The starting design is a 73-residue minibinder whose second helix lies against a largely helical face of its target, a HEPN domain-containing protein from Bacillota. All structures and binding effects here come from computation, not measurement.

Target sequence: MFIGKVRHNINVSNEYEILATKDEEVALCLKKIKEYRHSIYFFVQAMEKYIRSKIFTLVNPNLDYFRKKNHNHSIDNAIEFLVEIISPDKNIQQQIKSQLDKYVLQDINFQKLHNNLRYPFYNLKNNSYSCIDFNKRDCEVIEKKLTDLKIYLNQLQRL

Starting design: NEELRRKIRMLEKKVRKLKKKIREQEEIIDELEGGGDGEERKELRRLKKENKEAQVNLFEVRFMLKRAERDAQ

Computed backbone of the complex, before any changes:
Amino acid sequence: MFIGKVRHNINVSNEYEILATKDEEVALCLKKIKEYRHSIYFFVQAMEKYIRSKIFTLVNPNLDYFRKKNHNHSIDNAIEFLVEIISPDKNIQQQIKSQLDKYVLQDINFQKLHNNLRYPFYNLKNNSYSCIDFNKRDCEVIEKKLTDLKIYLNQLQRL
Amino acid sequence: NEELRRKIRMLEKKVRKLKKKIREQEEIIDELEGGGDGEERKELRRLKKENKEAQVNLFEVRFMLKRAERDAQ
């Protein structure tokens, strides 16, 4: 049994942008009803998809190298992919990575955040499970990061 | 909010300065591409690298300007 219908020969960049926009809309609705954990989850999903949308405005997704680079679905891998394609110059790559770290990602561990949004974790210091609670301010921080990322991506071009 | 408007004016000034620097570098680059010995080709490579770095700096300042304008809304 297959759920859905396959659509062929899509514009990959455009589809990522559509999906990112829908994730963002859902996140805003969830924030409005004070479901902050789920809102943050969808804001983070939107961030990754906006990055992949930008990547595929710059390179052909059907080339084997780029298709394979796109298999890992984490924000960290999406940013590594983006930085690689912006310039072959390692100094430029480092400058762009530094800017993304400074203005958008900062000290947020998105892999840990992704896990903490979905699951409790075992706390070795307490020998028991712990859970992260998320509030409105946490949601607003992530929403601001998404907004800043969109501004950054919209102006970014190959160097 | 006066502080944010001052930041926007400062960033706009930086954009103008960087644009001028980039244009001046591109004029020198165009002159050097018309010919050259090994010394001039070495200088051309150096200037092209500096020009690319200046373009990255301009991009960063434009991002900061757009963000500041959004924050001032």

The binder's Val56, Phe59 and Phe63 form a nonpolar stripe facing the target's Ile92, Ile96, Tyr103, Ile151, Tyr152 and Leu156. Glu60 and Met64 also meet the target's Tyr103, while Lys66, Arg67, Arg70 and Asp71 extend the contact along the helix. Every replacement below falls on this binder helix, and each mutant is compared with the baseline, the best design so far.

## Mutant 1: Val56Arg

Problem: Val56 rests against the target's Ile92 and Gln95. Does Val56Arg leave binding unchanged?

Solution: No, predicted binding drops sharply, and the binder finds no reliable placement. A long, charged side chain probably fits poorly where a compact nonpolar one meets isoleucine.

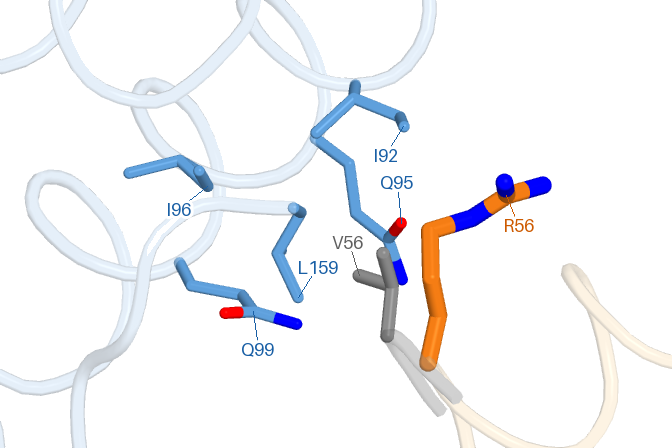
Val56Arg near target Ile92, Gln95 and Ile96, with the old side chain gray, the new one orange and target residues blue. Only one of the repeated predictions is pictured each time, with dashes for its possible hydrogen bonds; the description keeps to bonds found in a majority of the models.

## Mutant 2: Phe63Trp

Problem: Phe63 sits among the target's Tyr103, Ile151 and Tyr152. Should I expect Phe63Trp to boost binding?

Solution: No, expect a steep decline. The modelled complex is too uncertain to show contacts, but tryptophan's double ring may be too bulky for this spot.

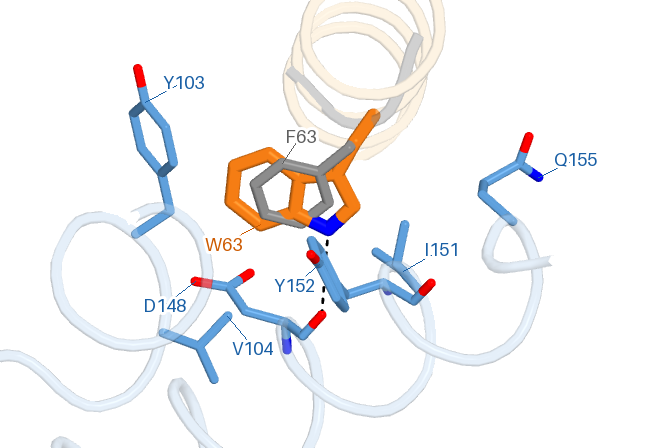
Phe63Trp with target Tyr103, Ile151 and Tyr152.

## Mutant 3: Phe59Asn

Problem: Phe59 contacts the target's Ile96, Tyr152, Gln155 and Leu156. Does Phe59Asn disrupt the binder's association with the target?

Solution: Yes, association is predicted to be severely disrupted, with no dependable bound arrangement. A small polar amide presumably cannot cover the greasy surface that the ring does.

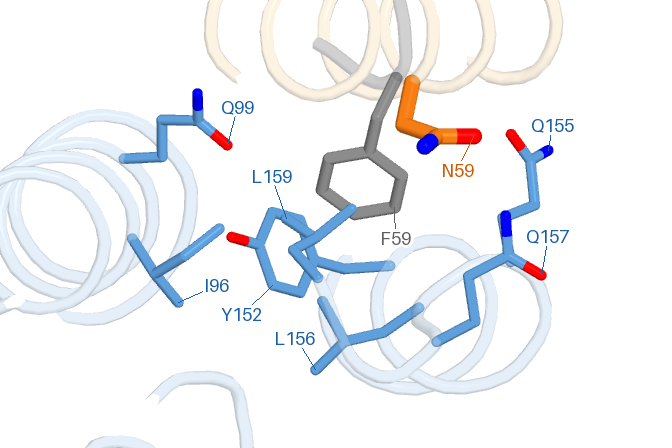
Phe59Asn, laid onto the earlier design's pose, with target Ile96, Tyr152, Gln155 and Leu156.

## Mutant 4: Glu60Asp

Problem: Glu60 lies against the target's Gln99 and Tyr103 and hydrogen-bonds to the tyrosine. Does Glu60Asp leave binding unchanged?

Solution: No, computed binding goes down, and the docking becomes uncertain. Aspartate keeps the charge but is one carbon shorter, so it likely offers less surface to the tyrosine. It is also a poorer helix former.

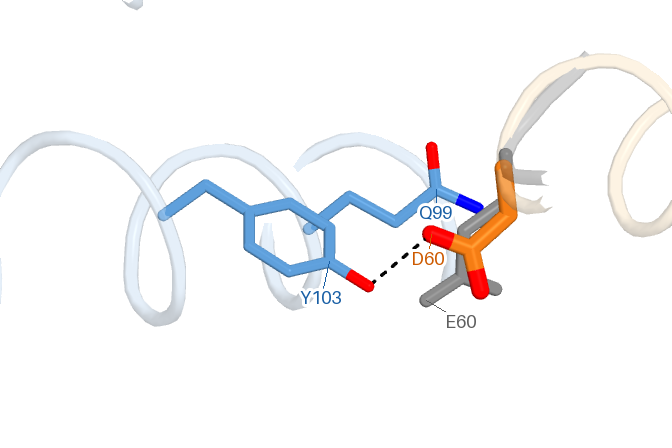
Glu60Asp beside target Gln99 and Tyr103.

## Mutant 5: Phe63Lys

Problem: The ring of Phe63 nestles against the target's Tyr103, Ile151 and Tyr152. Should I expect Phe63Lys to boost binding?

Solution: No, expect a large loss, with no trustworthy model of the complex. Lysine probably lacks the flat shape this site suits, and its charge would be costly to bury.

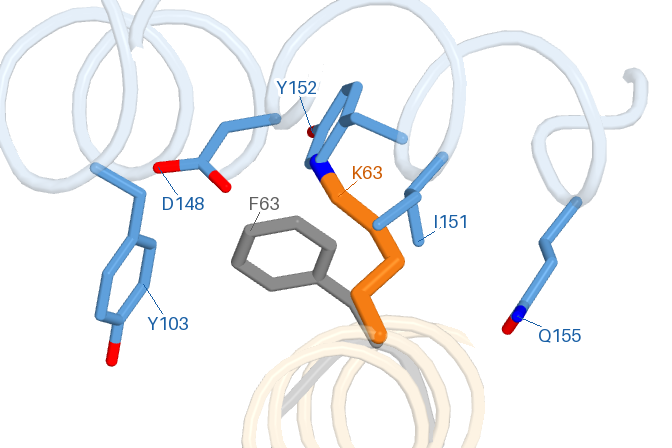
Phe63Lys, laid onto the earlier design's pose, with target Tyr103, Asp148, Ile151 and Tyr152.

## Mutant 6: Glu53Arg

Problem: Glu53 only grazes the target's Gln95. Does Glu53Arg disrupt the binder's association with the target?

Solution: No, predicted association is essentially unaffected. Arginine merely brushes the target's Ile92 and Gln95. Elsewhere, the binder's Asn57 gains a hydrogen bond to Gln95, while some packing by Phe59, Lys66 and Arg70 is lost. Charge seems to matter little at this edge, and the starting design remains the baseline.

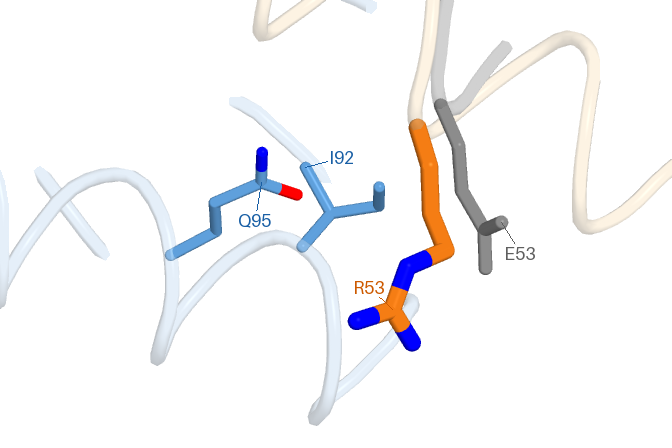
Glu53Arg near target Ile92 and Gln95.

## Mutant 7: Glu60Leu

Problem: Glu60 touches the target's Gln99 and Tyr103, with a hydrogen bond to the latter. Does Glu60Leu leave binding unchanged?

Solution: No, predicted binding goes up greatly, and this mutant becomes the baseline. Leucine gives up the hydrogen bond but keeps both neighbours. Contacts shift elsewhere: the binder's Lys52 and Gln55 reach the target's Leu159, Val56 trades Gln95 for Ile96, and Phe59 leaves Ile96 and Tyr152. Given the aspartate result, nonpolar surface against Tyr103 appears more valuable here than a carboxylate.

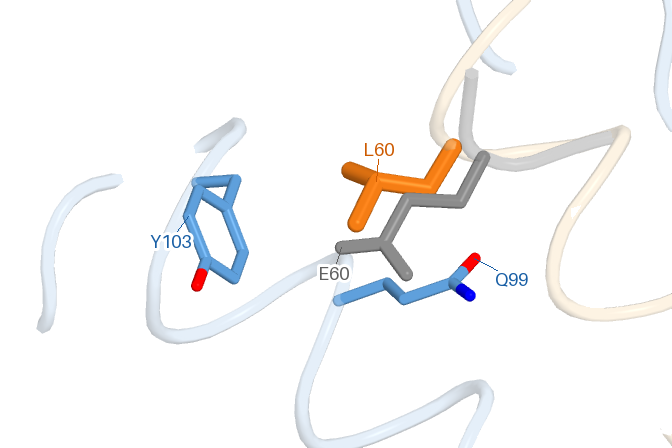
Glu60Leu beside target Gln99 and Tyr103.

## Mutant 8: Phe63Val

Problem: In the new baseline, Phe63 contacts the target's Val104, Asp148, Ile151 and Tyr152. Should I expect Phe63Val to boost binding?

Solution: No, expect a major decline. Valine touches the target's Tyr103, Asp148 and Tyr152 but misses Val104 and Ile151, and the binder's Arg67 loses Asp148. Being nonpolar is apparently not enough, since the side chain must also fill the space.

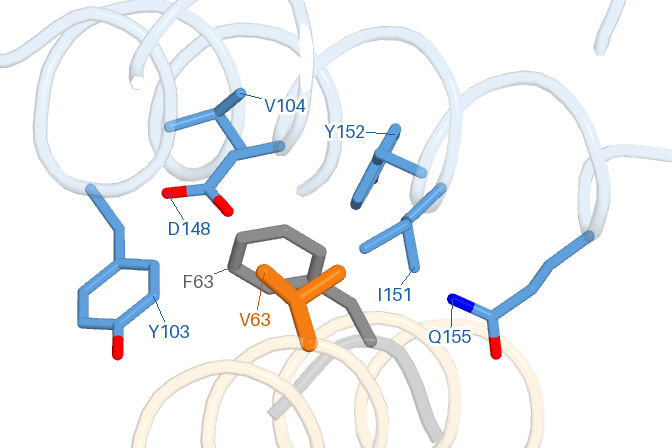
Phe63Val with target Tyr103, Val104, Asp148, Ile151 and Tyr152.

## Mutant 9: Glu53Ala

Problem: Glu53 now skims the target's Ile92 and Gln95. Does Glu53Ala disrupt the binder's association with the target?

Solution: Yes, modelled association weakens. Alanine skims the same residues and the binder's Val56 regains Gln95, so the contacts do not explain the decline.

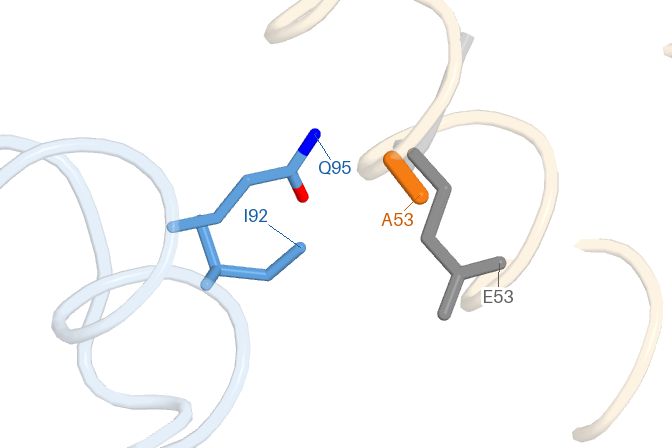
Glu53Ala near target Ile92 and Gln95.

## Mutant 10: Glu53Gln

Problem: Glu53 makes only glancing contact with the target's Ile92 and Gln95. Does Glu53Gln leave binding unchanged?

Solution: Yes, predicted binding is about the same, so the baseline stands. Glutamine hydrogen-bonds to Gln95 and the binder's Lys52 picks up Ile92. An exposed hydrogen bond may add little because water competes for it. This position seems to accept long polar side chains regardless of charge.

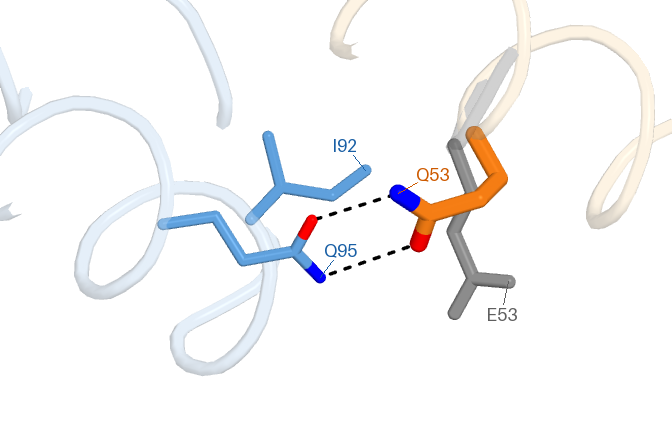
Glu53Gln near target Ile92 and Gln95.

## Mutant 11: Lys66Ile

Problem: Lys66 leans on the target's Ile151 in the baseline. Should I expect Lys66Ile to boost binding?

Solution: No, expect no real change. Isoleucine makes the same contact, suggesting that lysine's hydrocarbon stem already does the job. The baseline keeps Lys66.

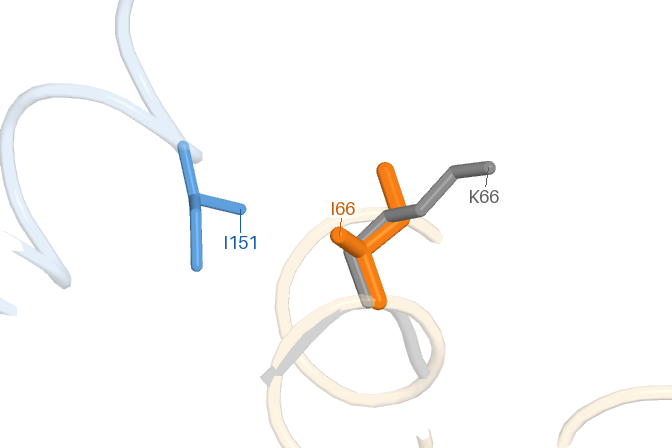
Lys66Ile beside target Ile151.

## Mutant 12: Phe63Trp with Leu60

Problem: With Leu60 in place, Phe63 meets the target's Val104, Asp148, Ile151 and Tyr152. Does Phe63Trp disrupt the binder's association with the target?

Solution: Yes, predicted association again suffers badly. Tryptophan keeps those neighbours, adds Tyr103 and hydrogen-bonds to the backbone of Asp148. However, the binder's Gln55 loses the target's Leu159, and Phe59 loses Gln157 and its backbone hydrogen bond to Gln155. The larger ring may push the helix out of its preferred seat.

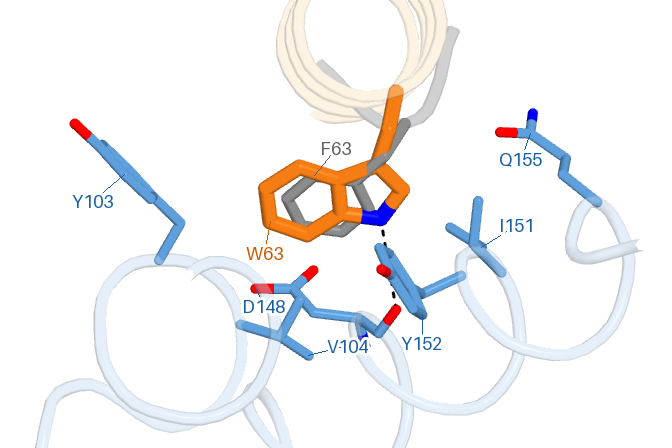
Phe63Trp with target Tyr103, Val104, Asp148, Ile151 and Tyr152.

## Mutant 13: Met64Leu

Problem: Met64 rests on the target's Tyr103. Does Met64Leu leave binding unchanged?

Solution: Yes, computed binding hardly moves, and the baseline keeps methionine. Leucine makes no lasting target contact, and the binder's Arg67 comes close to the target's like-charged Lys144. The methionine contact therefore looks dispensable.

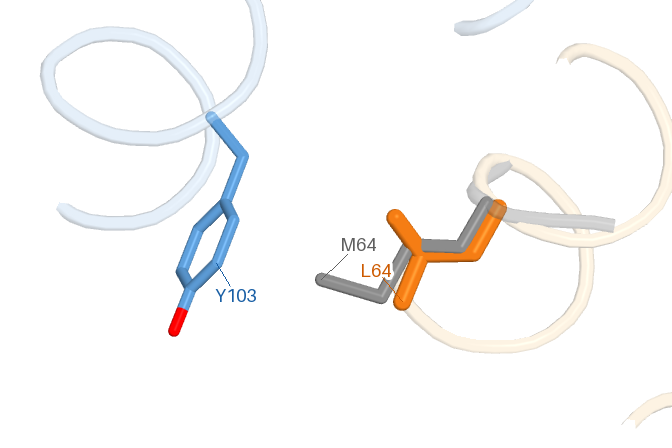
Met64Leu near target Tyr103.

## Mutant 14: Lys52Leu

Problem: Lys52 lies against the target's C-terminal Leu159 and hydrogen-bonds to its backbone. Should I expect Lys52Leu to boost binding?

Solution: Yes, a boost is likely, and this mutant becomes the baseline. Leucine drops the hydrogen bond but bridges the target's Ile92 and Leu159. The binder's Phe59 gains Ile86 and Ile96, although Arg67 loses a hydrogen bond to the backbone of Tyr103. Extending the nonpolar stripe by a helical turn plausibly accounts for the gain.

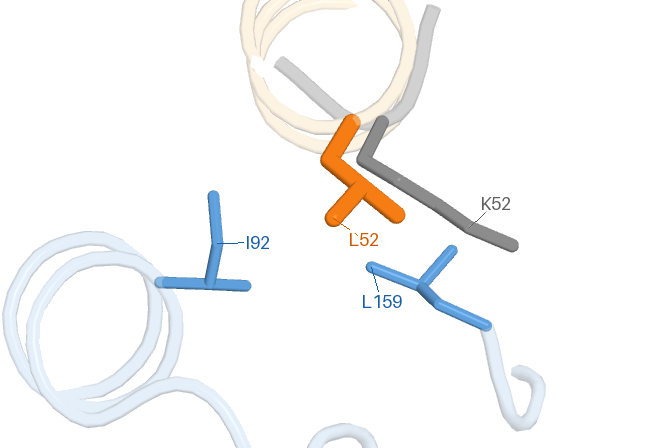
Lys52Leu with target Ile92 and Leu159.

## Mutant 15: Lys49His

Problem: Lys49 has no consistent contact with the target. Does Lys49His disrupt the binder's association with the target?

Solution: No, modelled association is about the same, and the baseline is retained. Histidine only brushes the target's Asp89, Asn91 and Ile92, probably too lightly to matter.

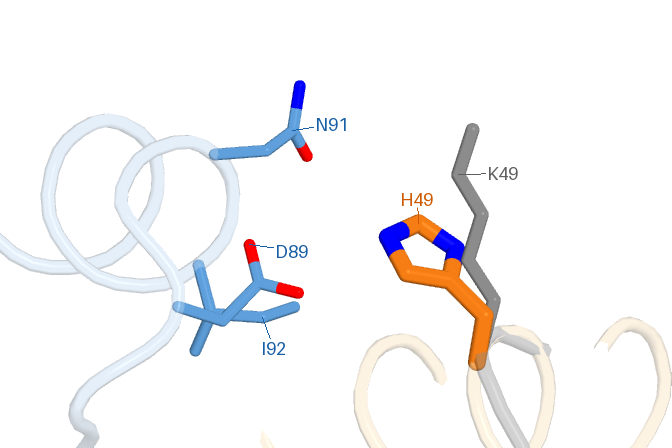
Lys49His near target Asp89, Asn91 and Ile92.

## Mutant 16: Asp71Ser

Problem: Asp71, initially salt-bridged to the target's Lys144, now scarcely reaches it. Does Asp71Ser leave binding unchanged?

Solution: Yes, predicted binding is roughly unchanged, so Asp71 stays. Serine has no steady partner on the target, which suggests that this charge pair contributes little to the baseline.

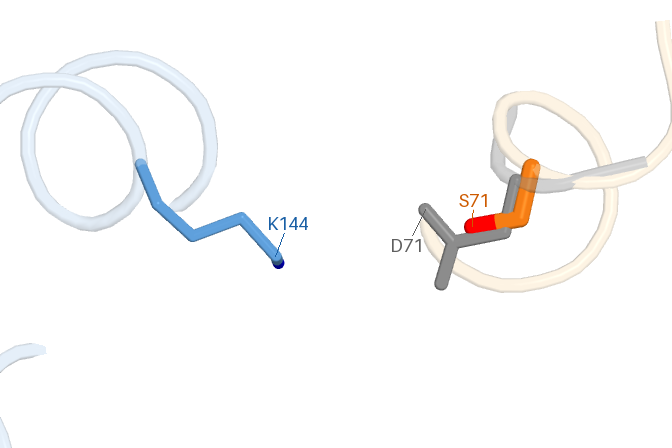
Asp71Ser near target Lys144.

## What the target wants

The best design overall carries Lys52Leu + Glu60Leu. It is predicted to bind far better than the starting design, with a confidently modelled interface.

Final design: NEELRRKIRMLEKKVRKLKKKIREQEEIIDELEGGGDGEERKELRRLKKENLEAQVNLFLVRFMLKRAERDAQ

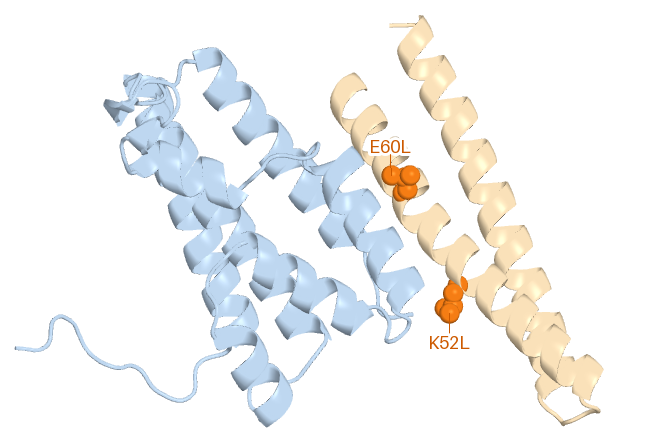
The final complex, with the target pale blue, the binder pale orange and the side chains of Lys52Leu + Glu60Leu as orange spheres.

The predictions favor a continuous, well-fitted nonpolar stripe along the binder's second helix. Leu52 bridges the target's Ile92 and Leu159, compact Val56 meets Ile92 and Ile96, and Leu60 lies against Gln99 and Tyr103. Two phenylalanines anchor the stripe: Phe59 against the target's Ile86, Ile96 and Gln155 through Leu159, and Phe63 among Val104, Asp148, Ile151 and Tyr152.

They disfavor arginine at binder position 56, asparagine at 59, aspartate at 60, and larger, smaller or charged substitutes for Phe63. Position 53 does better with a long polar side chain than with alanine, while 49, 64, 66 and 71 tolerate the replacements tried. On this surface, the predictions reward snug nonpolar packing over added hydrogen bonds.